The starting design is a 73-residue minibinder that sets its first and third helices against the target, a DUF2288 domain-containing protein from Hahellaceae.

Starting binder: SPDEVTEDEFLEMAYETMEIVAEEFGEDPDEVIEEYGDLVEEMIENIDYSSAPNYEKLQFRRELYLKIKRARQ

Target, possibly one domain of the protein: MTSDTQAHLAKLLEQTALIHWDELQVHFARGALIRVADNVDLVETALSIVKNDTAAVKGLQALKQLDAPNDDDARAWADQNPEFWALVIAPWVLIQGPIPPKE

Computed backbone of the complex, before any changes:
Amino acid sequence: MTSDTQAHLAKLLEQTALIHWDELQVHFARGALIRVADNVDLVETALSIVKNDTAAVKGLQALKQLDAPNDDDARAWADQNPEFWALVIAPWVLIQGPIPPKE
Amino acid sequence: SPDEVTEDEFLEMAYETMEIVAEEFGEDPDEVIEEYGDLVEEMIENIDYSSAPNYEKLQFRRELYLKIKRARQ
């Protein structure tokens, strides 16, 4: 693993947090949310984006592994206020979830 | 067994994470690995294998990274 890659990963791990929908809703409204499929590694996806690995990002898009929440999603999540793993890559906010409640 | 393979994945992530933090602080990764080996073993023992694997991996990587980083600040 290269020094440059390691520096990016360190920042991404530090910036990853659990965030409730009510704090993400503003980013939905401005069209900044990217939803990462649950079977895809969130941090590795973010790494591909920050390193401008266009082949990797296009591959994920083609497989529908990167998408935007739609209005039906936002309505359901407004009611339930679930948690997501969230990671900021300005101007984007990557999210993964909603995380199932423990009960 | 699936649990045995999953444990190997967490161990691999732990080594990768320790290498990341070693690079960040200009340290020898072997020294970081030696220093935190017992913590890593303890963390792996506490993994909830009934949870979604991807979320457990993310939580593990992040928690290990932050623990080591905080010790150096």

Helix 1 lies along the target's N-terminal end, from M1 to A10. Helix 3 runs from the target's D38 loop, past W85 and L13, to E14. Every structure here is computed, and binding is inferred from those structures, never measured.

Each variant is compared with the template, the best design so far. Residues belong to the binder unless assigned to the target.

## Arginine at 55

Y55, in helix 3, hydrogen-bonds to target D38 and rests against target W85, Q96, I99 and P100. What's the predicted binding outcome of Y55R?

A reduction. Arginine forms a salt bridge with target D38, hydrogen-bonds to the target's P98 backbone and still meets its I99, but leaves its W85, Q96 and P100. The new polar bonds apparently cannot replace the ring's broad contact.

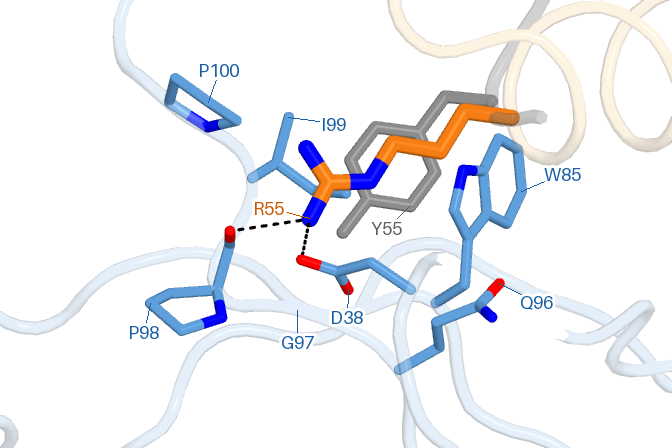
Y55R is shown near target D38, W85 and I99, with the old side chain gray, the new one orange and target residues blue. Here and below, any dashes link polar atoms that lie close in one sampled model; some don't hold up in repeat predictions, and the text doesn't count them.

## Two aspartates and a leucine

E19D and E24D shorten helix 1 glutamates that graze target Q6 and A10, respectively, while Y55L replaces the ring beside target W85. Is this variant predicted to lose or gain affinity?

It loses a great deal, and no reliable placement emerges. Aspartate favors helices less than glutamate, and leucine lacks tyrosine's hydroxyl, so any of the substitutions could contribute.

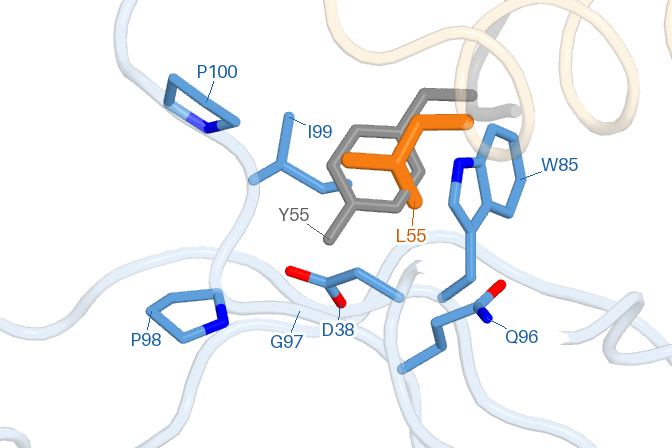
Y55L is shown near target D38, W85 and I99.

## Along helix 3

Q59 touches target W85, R61 lies against target L13 and forms salt bridges with its D41 and E44, and R72 has no lasting contact. Do Q59R, R61S and R72L disrupt the modelled association?

Yes, severely, leaving the binder's position uncertain. Losing R61's charge pairing is a plausible cause, though the substitutions are not separated.

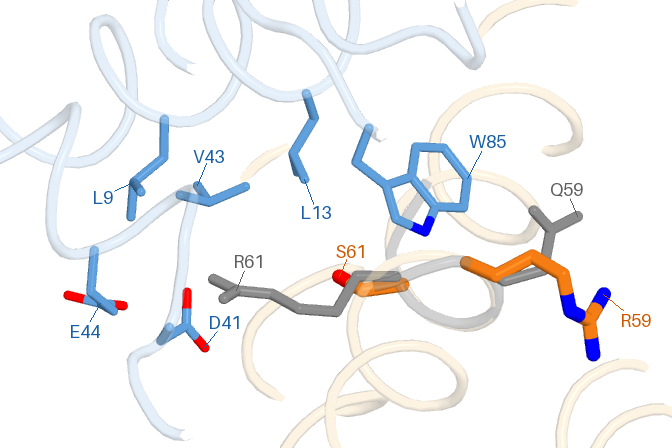
R61S and Q59R are shown near target D41, E44 and W85, with the variant laid onto the earlier design's pose.

## Leucine alone at 55

Y55L by itself removes the tyrosine that bridges target D38 and W85. Is the predicted binder stronger or weaker than the template?

Weaker, with no dependable pose. Hydrophobicity alone seems insufficient here. The drop is smaller than with E19D and E24D included, suggesting that one or both added to that loss.

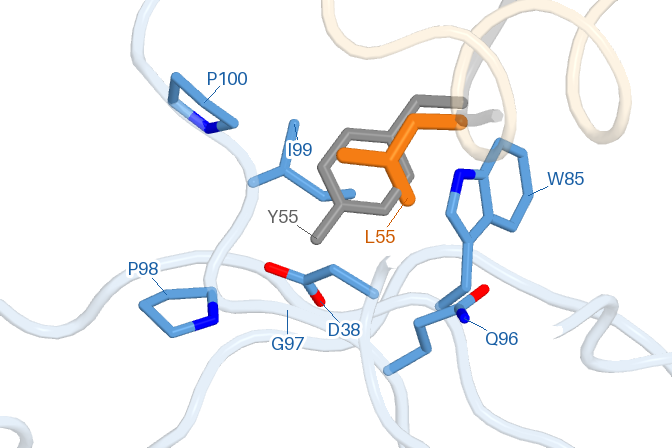
Y55L is shown beside target D38, W85 and P100.

## Glycine at 69

K69, late in helix 3, forms a salt bridge with target E14. What does K69G do to predicted binding?

It reduces it sharply, and the complex is no longer modelled with confidence. Glycine cannot pair with the glutamate and may also loosen the helix.

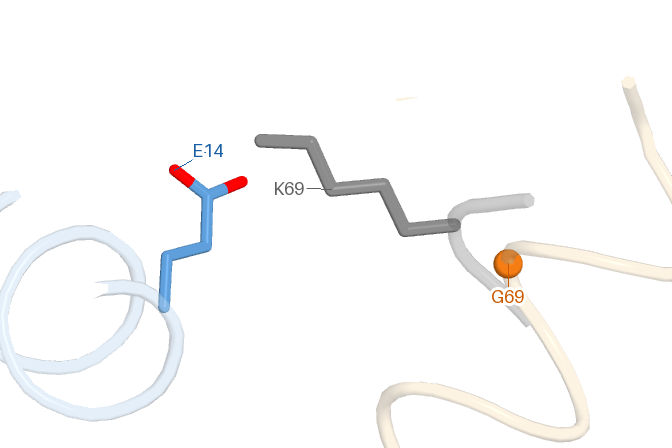
K69G is shown beside target E14.

## Positions 23 and 54

E23 in helix 1 hydrogen-bonds to target S3 and touches its Q6. N54 in helix 3 hydrogen-bonds to the target backbone at D38 and V40. Do E23N and N54F lower or raise predicted affinity?

Neither, to any meaningful degree. N23 hydrogen-bonds to target Q6, and F54 lies against target D38, Q96 and I99, while Y55 loses its hydrogen bond. New packing may offset lost polar bonds. The template stays.

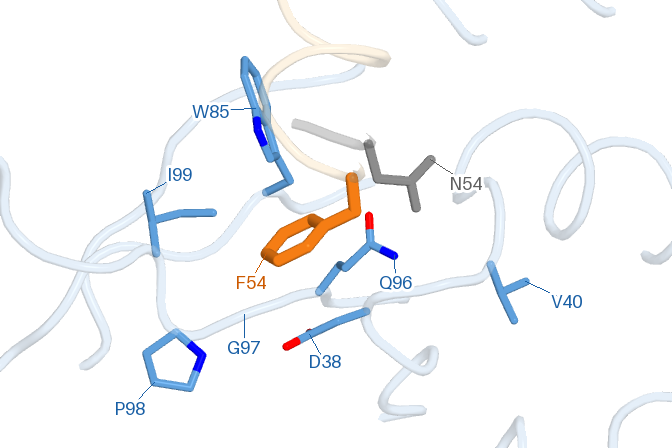
N54F is shown near target D38, Q96 and I99.

## Positions 23 and 58

E23D shortens the side chain reaching target S3, and L58M replaces a helix 3 leucine nestled among target T16, L42 and W85. Is association expected to suffer?

Yes, and the docking becomes uncertain. Aspartate may fall short of its partner, or flexible methionine may fill leucine's place less well.

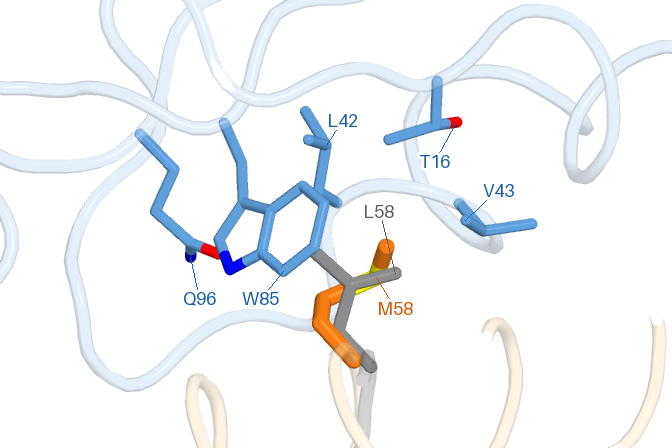
L58M is shown among target T16, L42 and W85.

## Positions 20 and 65

I20 in helix 1 touches target Q6, L9 and A10, while Y65 in helix 3 covers target A10, L13 and E14. Do I20L and Y65R make a stronger or weaker predicted binder?

A much weaker one, without a credible pose. Leucine's different branching or the loss of the aromatic ring could disturb this largely nonpolar patch.

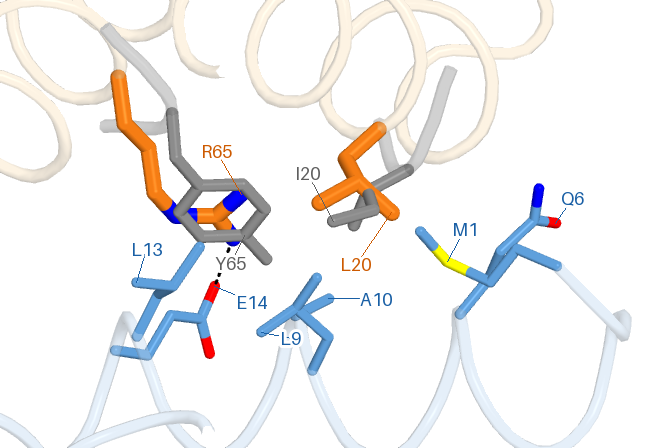
I20L and Y65R are shown near target L9, A10 and L13.

## Both tyrosines

Y55R and Y65E replace the rings lying on target W85 and L13, respectively. What's the computed outcome?

A large reduction, with no settled pose. This exceeds the loss from Y55R alone, implicating Y65E, which would put a negative charge near target E14.

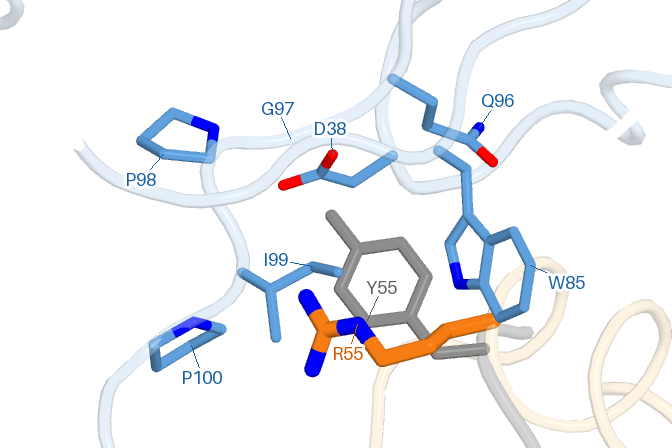
Y55R is shown near target D38, W85 and P98.

## Positions 55 and 59

Y55L and Q59I alter neighbors on helix 3 that both touch target W85. Does predicted affinity fall or rise?

It falls steeply, and the placement is unreliable. Since Y55L alone costs less, isoleucine probably adds harm, perhaps by crowding the tryptophan.

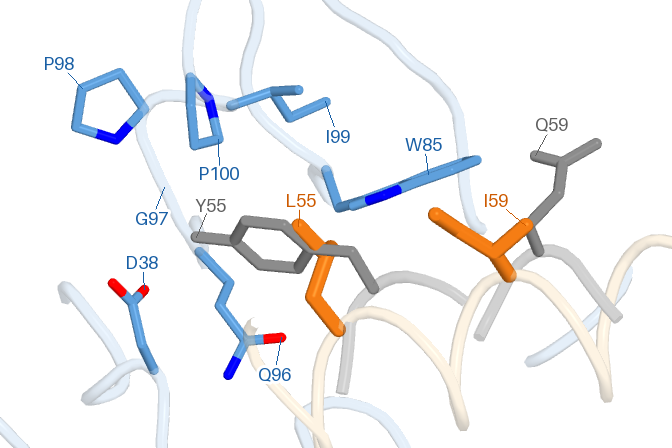
Y55L and Q59I are shown near target D38 and W85.

## Positions 17 and 59

T17V changes a helix 1 residue with no lasting target contact, and Q59S shortens the glutamine against target W85. Do they disrupt the modelled association?

No, they promote it, and both enter the template. S59 still touches target W85, V17 stays off the interface, and N54 shifts a backbone hydrogen bond from target V40 to N39. Serine may fit more easily, or valine may steady the binder's fold.

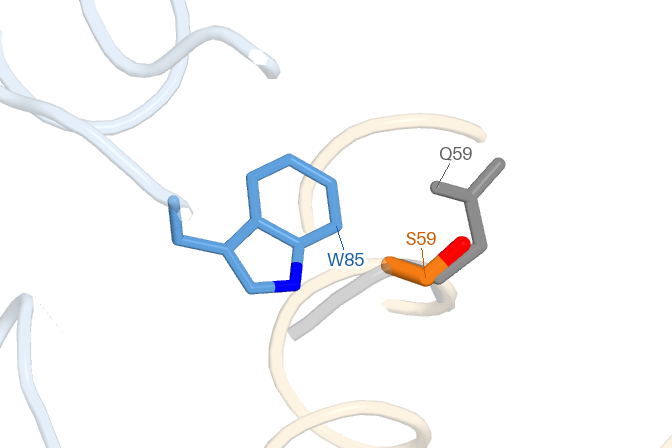
Q59S is shown beside target W85.

## Positions 20 and 69

I20E puts a charge against target M1, Q6, L9 and A10, and K69R alters the partner of target E14. Is the variant expected to bind more strongly or more weakly?

Far more weakly, with no trustworthy pose. Arginine preserves the positive charge, so burying glutamate against nonpolar residues is the likelier problem.

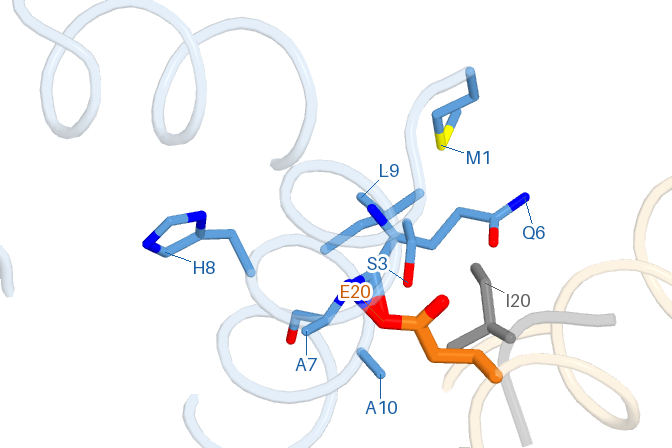
I20E is shown near target Q6, L9 and A10.

## Positions 8, 52 and 68

D8 in helix 1, A52 in the loop before helix 3 and I68 within helix 3 all lack steady target contacts. What's the predicted outcome of D8E, A52L and I68V?

An improvement, and all three carry forward. L52 brushes target D38 and P100, and E23 settles against target S3. Leucine may extend the interface, although E8 and V68 could help indirectly.

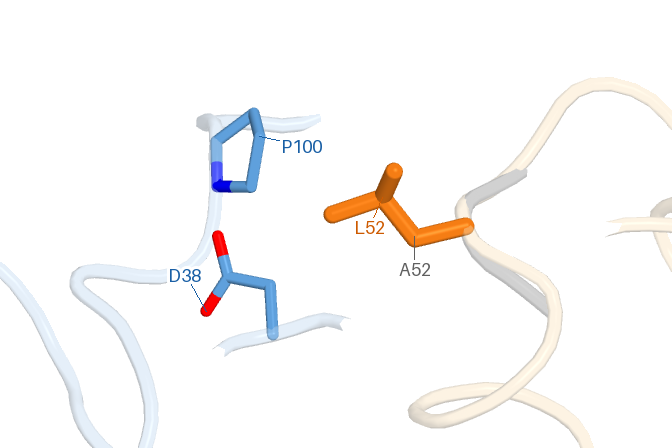
A52L is shown near target D38 and P100.

## Positions 54 and 59

N54 now hydrogen-bonds to the target backbone at D38 and N39, and S59 touches target W85. Would N54P and S59N lose or gain affinity in the model?

They lose it. N59 still meets target W85, but P54 touches target P100, which Y55 leaves. Proline cannot donate asparagine's hydrogen bonds, which may explain the decline.

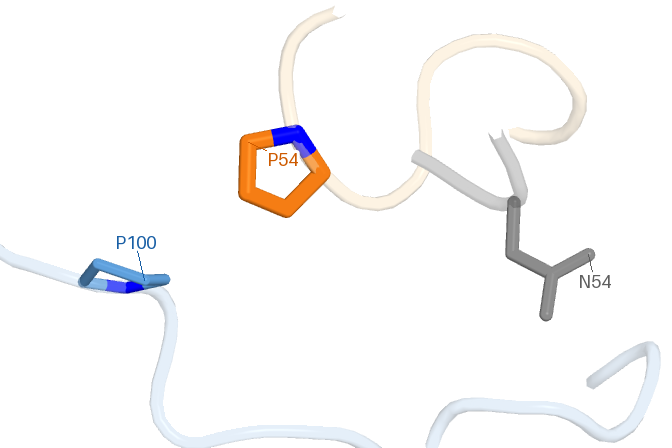
N54P is shown near target P100, with the old binder laid onto the new pose.

## Position 55 in the current template

Y55 still hydrogen-bonds to target D38 and lies against its W85, Q96, I99 and P100. Does Y55R disrupt predicted association in this setting?

Yes. Arginine again bonds with target D38 and the P98 backbone, and both it and S59 lose touch with target W85. The repeat supports a preference for the aromatic ring.

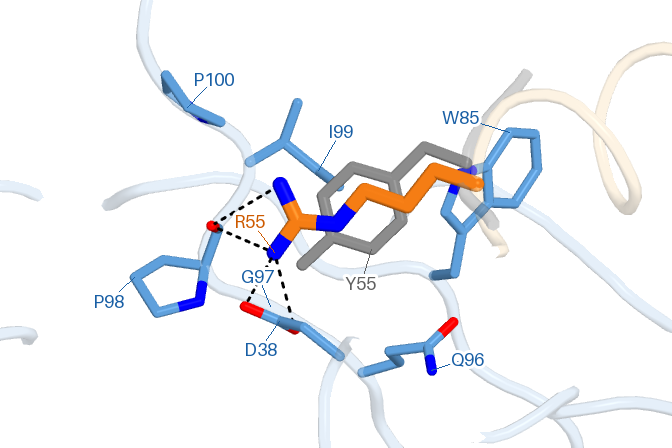
Y55R is shown among target D38, W85, P98 and I99.

## Methionine at 69

K69M swaps the lysine paired with target E14 for an uncharged chain of similar length. Is this a stronger or weaker predicted binder?

A weaker one. M69 makes no steady contact, though Y65 gains a hydrogen bond to target E14. Since helix-friendly methionine also falls short, the charge itself probably matters.

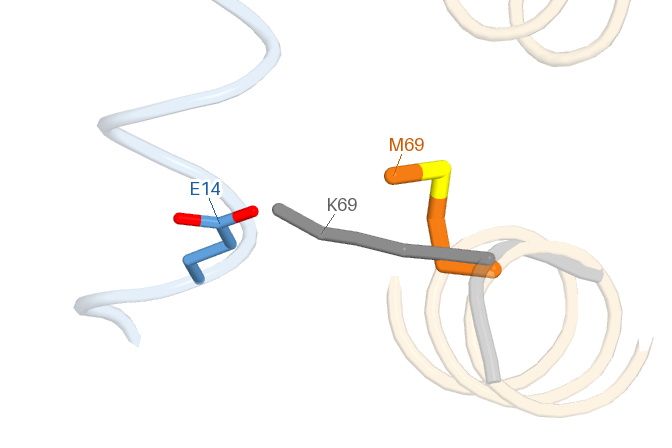
K69M is shown beside target E14.

## Positions 20 and 51

I20A trims the side chain against target Q6, L9 and A10, and S51E changes a loop residue without a steady partner. How does predicted binding respond?

It improves, and both join the template. A20 keeps those contacts, E19 meets target Q6, and E51 grazes target K102, although R61 loses its salt bridge to target E44. Alanine may let helix 1 sit closer, or glutamate may benefit from the nearby lysine.

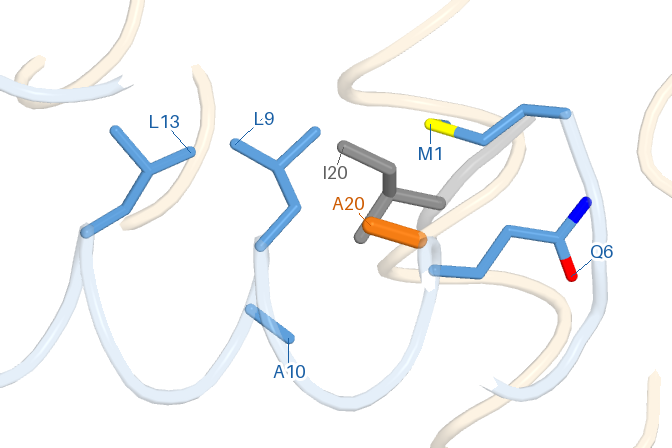
I20A is shown near target Q6, L9 and A10.

## Isoleucine at 56

E56, in helix 3, has no persistent contact with the target. Is E56I expected to lose or gain affinity?

It gains, and is kept. I56 also stays clear, while N54 regains packing against target N39 and R61 leaves target V43. These shifts offer no clear explanation, though shedding negative charge may suit this acidic target.

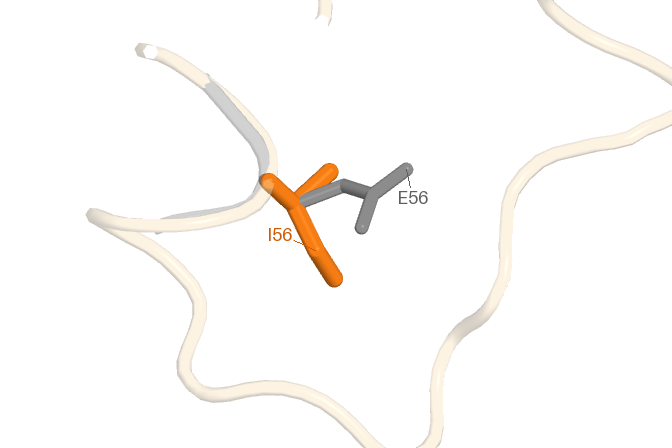
E56I is shown with no target residue close enough to draw.

## Arginine at 19

E19, in helix 1, now rests against target M1 and Q6. Does E19R disrupt the computed association?

Yes. R19 keeps target Q6 but loses M1, possibly because a positive side chain is less welcome near the target's amino terminus.

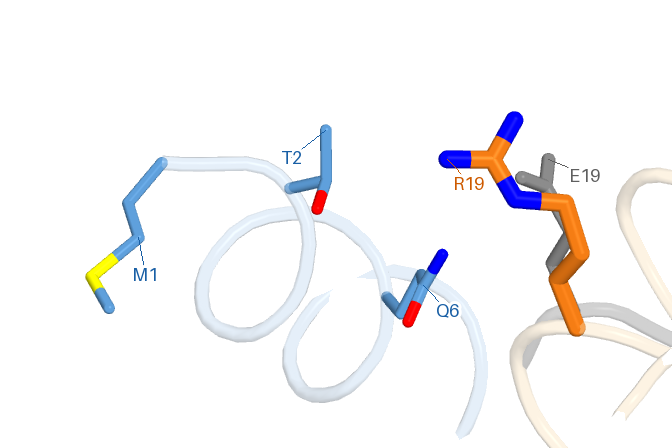
E19R is shown near target M1, T2 and Q6.

## What the target favors

The best design carries D8E, T17V, I20A, S51E, A52L, E56I, Q59S and I68V. It is predicted to bind far better than the start, with a confidently modelled interface.

Final binder: SPDEVTEEEFLEMAYEVMEAVAEEFGEDPDEVIEEYGDLVEEMIENIDYSELPNYIKLSFRRELYLKVKRARQ

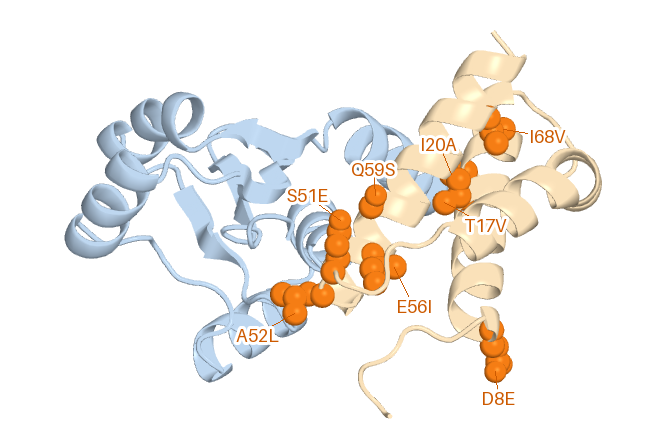
The final complex shows the target in pale blue and the binder in pale orange, with side chains that differ from the start as orange spheres.

The predictions favor a helix 3 with tyrosine at 55, spanning target D38 and W85, and lysine at 69, facing target E14. Single substitutions support both. Less directly, they favor leucine at 58 and tyrosine at 65 over nonpolar patches, and arginine at 61 beside target D41. R62, never varied, hydrogen-bonds to the target's T16 backbone. Asparagine at 54 bonds to the target's D38 loop, though phenylalanine is tolerated alongside E23N.

On helix 1, glutamate is preferred to arginine at 19, and E23 reaches target S3. Small side chains at 20 and 59 and leucine at 52 appear in improved variants, always with other substitutions, while isoleucine at 56 helps on its own.

The predictions argue against replacing the Y55 ring with leucine or arginine, or removing the charge at 69. More tentatively, they discourage acidic residues at 20 or 65, isoleucine at 59 and proline at 54.